Side-chain changes in a minibinder against a cold-shock protein

The target was a cold-shock protein from Phascolarctobacterium.

Target sequence: MFLIGKIRWFRDDKGFGFIARRWGPDIYVHYASVQAEGYRTLHKGQHVCFEIARGKKGLVAINVLPLDMLPLDDPQTADIAANMADFEFL

Starting minibinder sequence: MEELVKGFPEELRELALIAVKEIEETYGAVAQINPNGSLSLFDGTRVFVLESKDGILVMEVYMEDAEDDEPKYIYEVKEKDGKIVLFKLQ

Folding the sequences together gives this model.
Amino acid sequence: MFLIGKIRWFRDDKGFGFIARRWGPDIYVHYASVQAEGYRTLHKGQHVCFEIARGKKGLVAINVLPLDMLPLDDPQTADIAANMADFEFL
Amino acid sequence: MEELVKGFPEELRELALIAVKEIEETYGAVAQINPNGSLSLFDGTRVFVLESKDGILVMEVYMEDAEDDEPKYIYEVKEKDGKIVLFKLQ
């Protein structure tokens, strides 16, 4: 299930940060989980789509993709882009 | 494993491995290699970062609920009798 969130902060040099959600706790993201060729860094305030996986000790983000990098010709992602307005309140 | 610490200076690799093992055993965290060669270990609520700085091993601690990208705690890591000892730097 894809979710939309907003990068609260991300350490470029260390490749990790947290995704803020409208509801629920922030979600850990490591750059290795970013699904973009050549785009393995994230920026504070950037909107992303992602899935939550249960890691060994907690929830982590996987399949993370910045919303401005969505392949809009893919039916699975076009629906996500249409719902971006709901996240202006983050 | 020795692959995790290849980004560290040779003189710090044994200490870094001891630190990784102790953090994994104590908190159940999983280590990931960061773009700059440092390590992130996420335990579900905290990120421990192990990195070399000026010839010493440094551990930074980031909290899930942090509002910015600054670590909450910074320690120098030393070894005594096969275990890590932490000395607060900030």
């Amino acid at each position: 299930m894809f979710l939309i969130g907003k990068i609260r902060w991300f350490r470029d040099d260390k490749g990790f940060g947290f995704i803020a959600r409208r509801w629920g706790p922030d979600i850990y993201v490591h750059y290795a989980s970013v699904q973009a060729e050549g785009y393995r860094t994230l920026h504070k305030g950037q909107h992303v789509c992602f899935e939550i996986a249960r890691g060994k000790k907690g929830l982590v983000a996987i399949n993370v993709l910045p919303l401005d990098m969505l392949p809009l010709d893919d039916p699975q992602t076009a629906d996500i882009a249409a719902n971006m307005a709901d996240f202006e309140f983050l | 494993m020795e692959e995790l610490v290849k980004g560290f200076p040779e003189e710090l690799r044994e200490l870094a491995l001891i630190a990784v093992k102790e953090i994994e055993e104590t908190y159940g965290a999983v280590a990931q290699i960061n773009p700059n060669g440092s390590l992130s270990l996420f335990d579900g609520t905290r990120v421990f970062v192990l990195e070399s700085k000026d010839g010493i091993l440094v551990m930074e601690v980031y909290m899930e609920d942090a509002e910015d990208d600054e670590p909450k705690y910074i320690y120098e890591v030393k070894e005594k009798d096969g275990k890590i000892v932490l000395f607060k730097l900030q």

All structures and binding effects described here were predicted by computation, not measured in a laboratory.

1. With glutamate in place of Tyr62, on the binder's fourth strand, the design underperformed the starting baseline in silico. The tyrosine had rested against Trp9 and Phe16 of the target and hydrogen-bonded to its Arg11 and Lys14. No reliable bound arrangement emerged with glutamate, which probably could not replace a ring that served aromatic and polar neighbours at once. Tyr62 stayed.

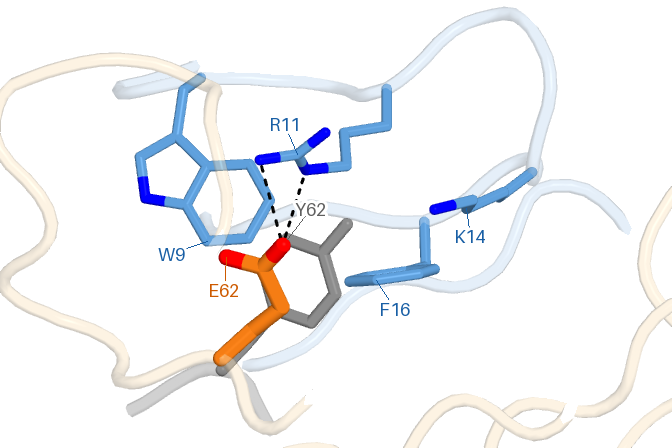
Glutamate in place of Tyr62, with the old side chain in gray, the new one in orange, and target residues Trp9, Arg11, Lys14 and Phe16 in blue. Dashes in these pictures mark polar contacts in a single prediction; the description keeps to bonds found in a majority of the models.

2. Tyrosine in place of Asn36, in a binder loop, scored about level with the baseline and was not adopted. The asparagine had lain against target Asp13 and hydrogen-bonded to its backbone. Tyrosine only grazed that residue, and binder Pro35 lost its contact with target Lys14, suggesting that these interactions contributed little.

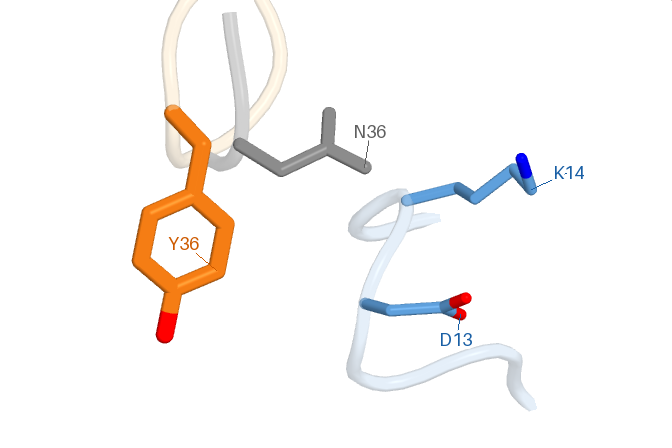
Tyrosine in place of Asn36, shown with target Asp13 and Lys14.

3. The design with arginine in place of Glu51, on the third strand, was inferior by the score. Glu51 had formed a salt bridge with target Lys14, whereas the changed binder could not be placed with confidence. Reversing the charge presumably turned attraction into repulsion, and the glutamate was retained.

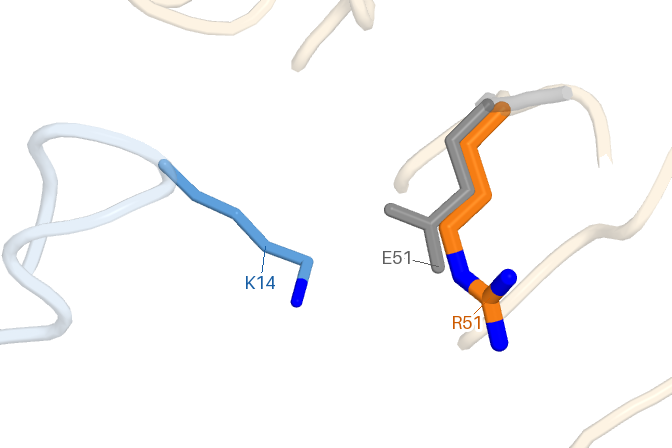
Arginine in place of Glu51, shown with target Lys14.

4. Tyrosine in place of Asn34 on the first strand, together with glutamate in place of Phe42 on the second, greatly underperformed in silico. Asn34 had hydrogen-bonded to the target's His30 and Lys14 backbone, while Phe42 had nestled against its Phe18, Tyr28 and Val60. The new complex was too uncertain to interpret. Crowding at position 34 or a charge on a hydrophobic surface could each have been responsible, and both changes were dropped.

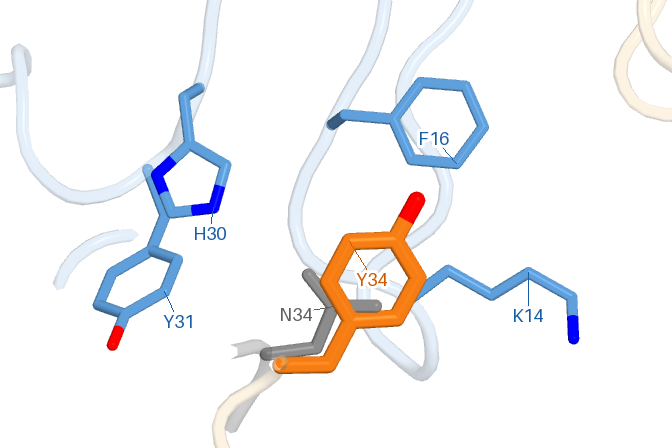
Tyrosine in place of Asn34, shown with target Lys14, Phe16, His30 and Tyr31.

5. Methionine in place of Phe42, made alone, was inferior to the baseline by the score. No dependable binding geometry was found. Methionine is hydrophobic but flexible, and it lacks the flat face that phenylalanine had presented to target Phe18, Tyr28 and Val60. Hydrophobicity alone thus seemed insufficient here, and Phe42 remained.

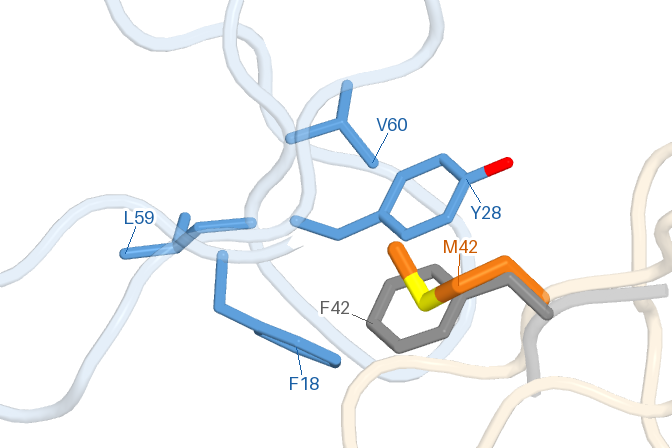
Methionine in place of Phe42, shown with target Phe18, Tyr28, Leu59 and Val60.

6. Glycine in place of Asn34 outperformed the baseline in silico by a wide margin. It gave up the asparagine's hydrogen bonds and only brushed target Lys14, His30 and Tyr31, but other binder residues gained: Pro35 met target Asp13, and Ser40 settled against target Phe16 and hydrogen-bonded to target Tyr28. Removing the side chain apparently let the surfaces fit more closely, which outweighed the lost bonds. This design became the baseline.

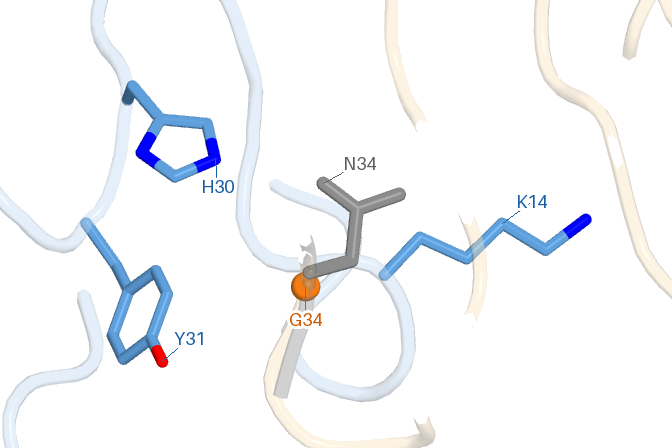
Glycine in place of Asn34, shown with target Lys14, His30 and Tyr31.

7. On the fifth strand, isoleucine in place of Lys80 underperformed in silico and was discarded. Neither side chain made lasting contact with the target. Binder Asn36 lost its packing and its main-chain hydrogen bond with target Asp13, but the contacts did not explain how position 80 brought this about.

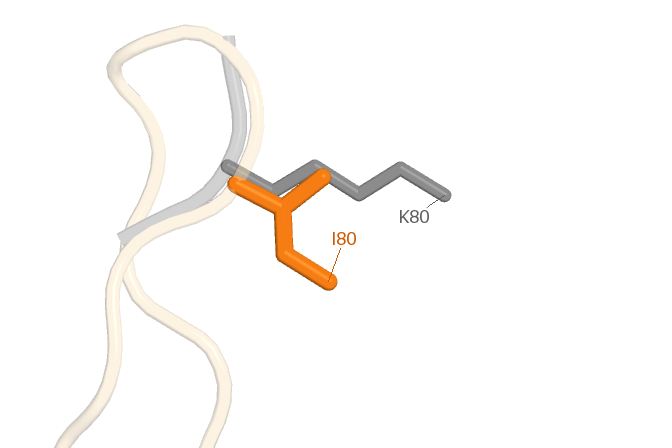
Isoleucine in place of Lys80, with no target residue near enough to be drawn.

8. Tyrosine in place of Ser40, on the second strand, proved far inferior by the score. In the baseline, the small serine had fitted against target Phe16 and hydrogen-bonded to target Tyr28. With tyrosine, the prediction settled on no trustworthy complex. A bulky ring probably had no room where the surfaces met so closely, and serine was kept.

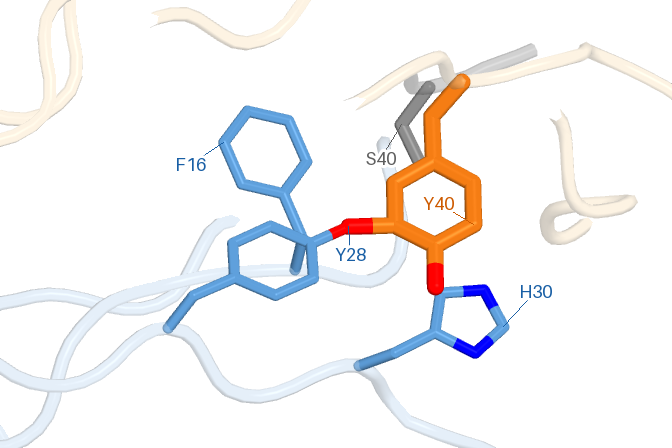
Tyrosine in place of Ser40, shown with target Phe16, Tyr28 and His30.

9. A design with arginine in place of Glu64, in the loop after the fourth strand, was superior by the score. Glutamate had leaned on target Phe18; arginine kept that contact and extended to target Pro25 and Asp26. Binder Asp65 also gained a hydrogen bond to the backbone of Asp26, although this brought like charges together. A long, positive side chain plausibly suited this acidic spot better, and the change was carried forward.

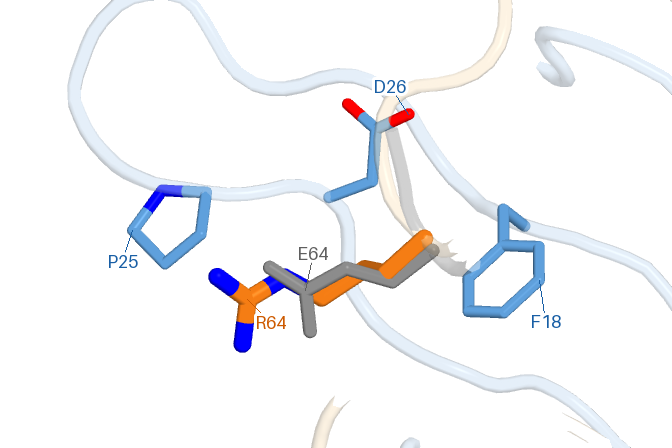
Arginine in place of Glu64, shown with target Phe18, Pro25 and Asp26.

10. Arginine in place of Pro35 on the first strand, combined with arginine in place of Met63 on the fourth, outperformed the baseline in silico. Like proline, Arg35 lay against target Lys14, Gly15 and Tyr31. It no longer packed against the target's Asp13, but added a salt bridge to Asp12 and hydrogen bonds to Tyr39 and the backbones of Lys14 and Arg40. Binder Ile33 gained a backbone hydrogen bond to target His30, while binder Asn36 and Tyr62 each gave up some contact. Position 63 only skimmed target Trp9 and Phe18, before and after. The contacts pointed toward Arg35, but neither change was tested alone, and both entered the baseline.

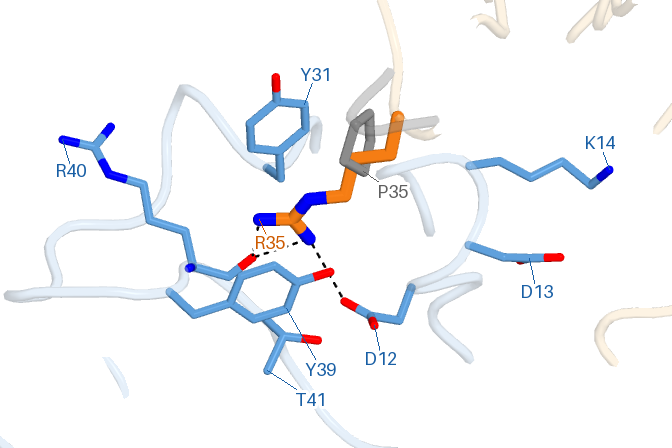
Arginine in place of Pro35, shown with target Asp12, Asp13, Lys14, Tyr31, Tyr39, Arg40 and Thr41.

11. Aspartate in place of Pro71, in a binder loop, was inferior by the score. Proline had only grazed target Arg11, and aspartate made no persistent contact. Binder Glu60 and Asp69 gained salt bridges to that arginine and binder Ala66 met target Trp9, but binder Asp65 lost its hold on target Asp26. The proline, which was retained, may have held the loop in a shape worth more than the new salt bridges.

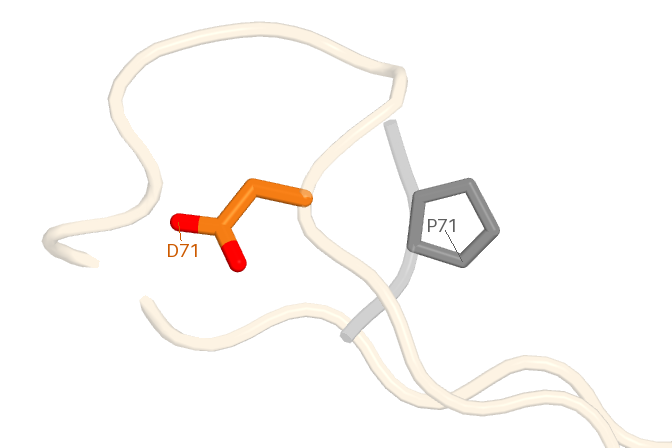
Aspartate in place of Pro71, with the old binder laid onto the new pose and no target residue near enough to be drawn.

12. With glutamate in place of Asp68, in the same loop, the design roughly matched the baseline in silico. Both residues hydrogen-bonded to target Trp9 through the backbone, and the longer glutamate also formed a salt bridge with target Lys44. Ion pairs exposed to water often contribute little, which may have been the case here. Asp68 stayed.

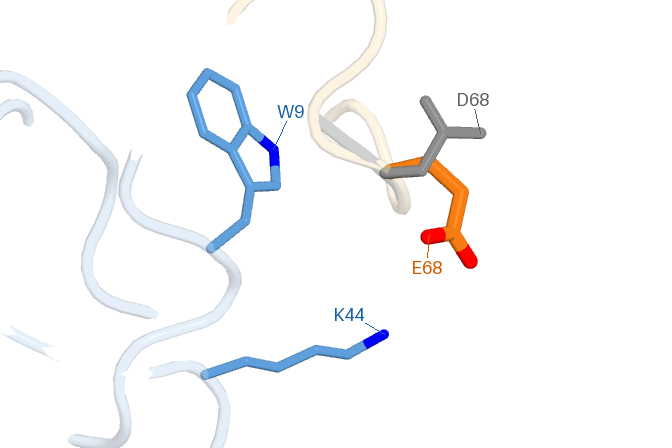
Glutamate in place of Asp68, shown with target Trp9 and Lys44.

13. Isoleucine in place of the loop residue Asp65 underperformed in silico and was set aside. Aspartate had touched target Pro25 and Asp26 and hydrogen-bonded to the latter's backbone, despite their shared charge. Isoleucine found no stable contact, and binder Arg64 slipped off Pro25. Relieving the repulsion apparently did not repay the loss of these interactions.

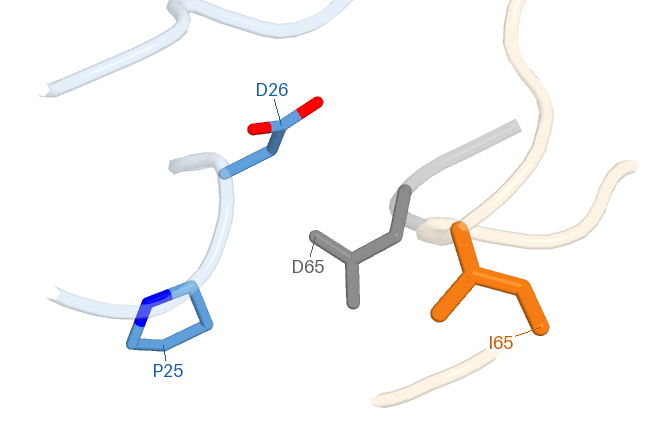
Isoleucine in place of Asp65, shown with target Pro25 and Asp26.

14. On the first strand, glutamate in place of Gln32 was inferior by the score. It preserved the hydrogen bond to target Tyr28 and the packing against target His30. Elsewhere, binder Val30 left target Lys56 and binder Asn36 lost its bond to the target's Asp13 backbone, while binder Arg35 gained one to the Asp12 backbone. Since the side chains are nearly alike in shape, the added charge may have shifted the fit. Gln32 was kept.

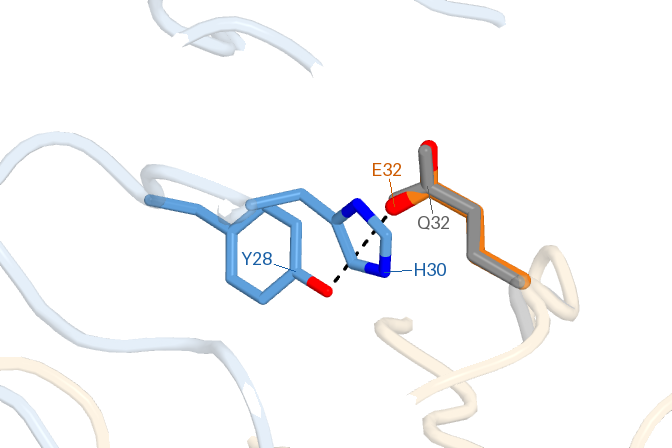
Glutamate in place of Gln32, shown with target Tyr28 and His30.

15. Aspartate in place of Arg35 underperformed the baseline heavily in silico. The arginine's network, spanning target Asp12, Lys14, Gly15, Tyr31, Tyr39 and Arg40, shrank to packing and a hydrogen bond with Tyr31. Aspartate was probably too short to cover this site, and its charge was unsuited to Asp12. The result supported the importance of Arg35, which remained.

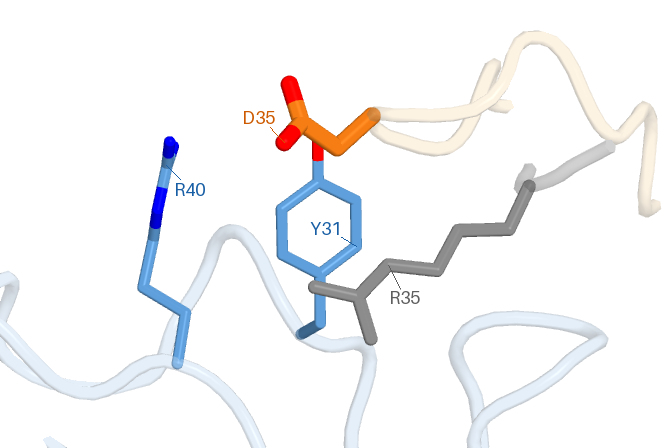
Aspartate in place of Arg35, shown with target Tyr31 and Arg40 and with the old binder laid onto the new pose.

16. Phenylalanine in place of Tyr27 on the second helix, paired with lysine in place of Arg64, was inferior by the score. Either ring at position 27 made only glancing contact with target Lys57. Lysine kept the positive charge and the contacts with target Phe18 and Asp26, but missed target Pro25. Arginine's broad, flat tip may have mattered, although the effects of the two changes could not be separated. Neither was adopted.

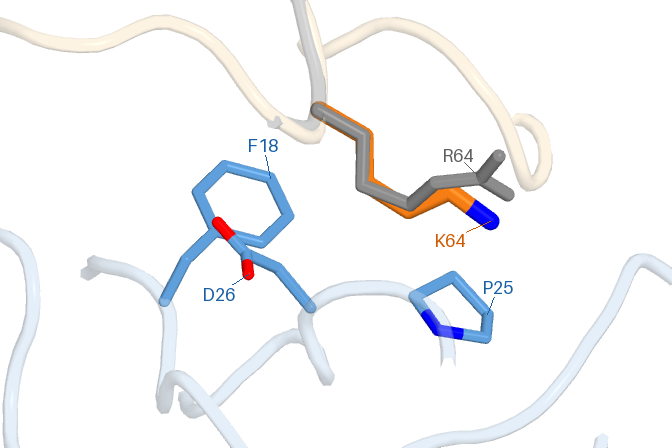
Lysine in place of Arg64, shown with target Phe18, Pro25 and Asp26.

17. Glutamine in place of the loop residue Glu67 left the score essentially unchanged. A salt bridge with target Arg8 became a hydrogen bond to the same residue, so a neutral polar partner seemed to serve about as well as a charged one. The baseline kept Glu67.

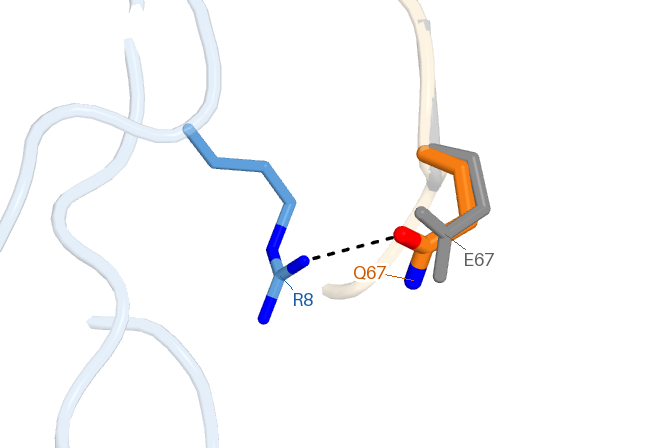
Glutamine in place of Glu67, shown with target Arg8.

18. Leucine in place of Ile33 and valine in place of Gly34, both on the first strand, gave a design far inferior by the score. Position 33 kept its backbone hydrogen bond to target His30, and valine now pressed against target Lys14. Binder Arg35 left target Gly15 while gaining a bond to the target's Asp12 backbone, and binder Asn36 lost its bond to the Asp13 backbone. Renewed bulk at position 34 probably disturbed the close fit, though leucine may have contributed. Both changes were dropped.

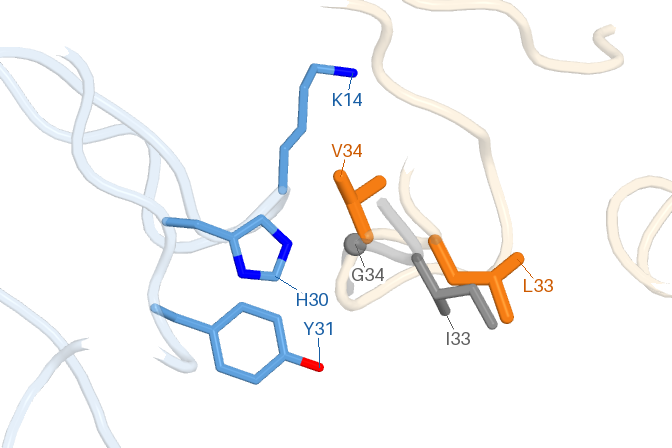
Leucine in place of Ile33 and valine in place of Gly34, shown with target Lys14, His30 and Tyr31.

The best design overall was design 10, which carried glycine in place of Asn34 and arginine in place of Pro35, Met63 and Glu64. It far outperformed the starting binder in silico, and its interface was predicted with confidence.

Final sequence: MEELVKGFPEELRELALIAVKEIEETYGAVAQIGRNGSLSLFDGTRVFVLESKDGILVMEVYRRDAEDDEPKYIYEVKEKDGKIVLFKLQ

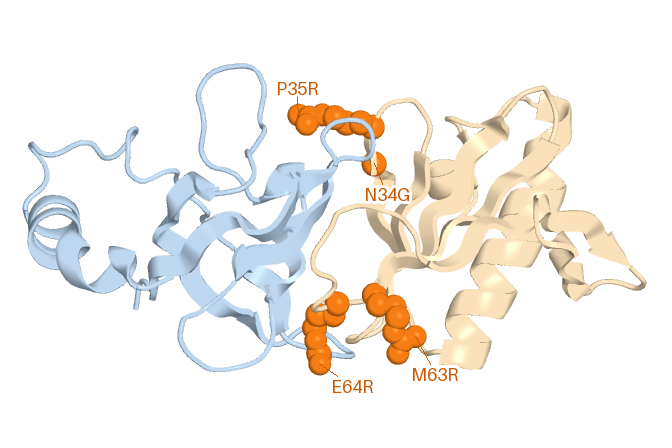
The whole final complex, with the target in pale blue, the binder in pale orange and the side chains that differ from the start as orange spheres.

The predictions favored a binder that covered the target's aromatic face of Trp9, Phe16, Phe18 and Tyr28, using rings at binder positions 42 and 62 alongside valines at 47 and 49. They also favored small residues where the surfaces met closely, with glycine at 34 and serine at 40. Around this core, the preferred binder offered an acid at 51 to target Lys14, arginine at 35 to target Asp12 and Tyr39, and arginine at 64 with aspartate at 65 to target Pro25 and Asp26. Neutral Gln32, Pro71 and Lys80 of the binder were best left alone, while positions 36, 67 and 68 tolerated the changes tried. The predictions argued against bulk at 34 or 40, loss of the rings at 42 or 62, and charge reversal at 35 or 51.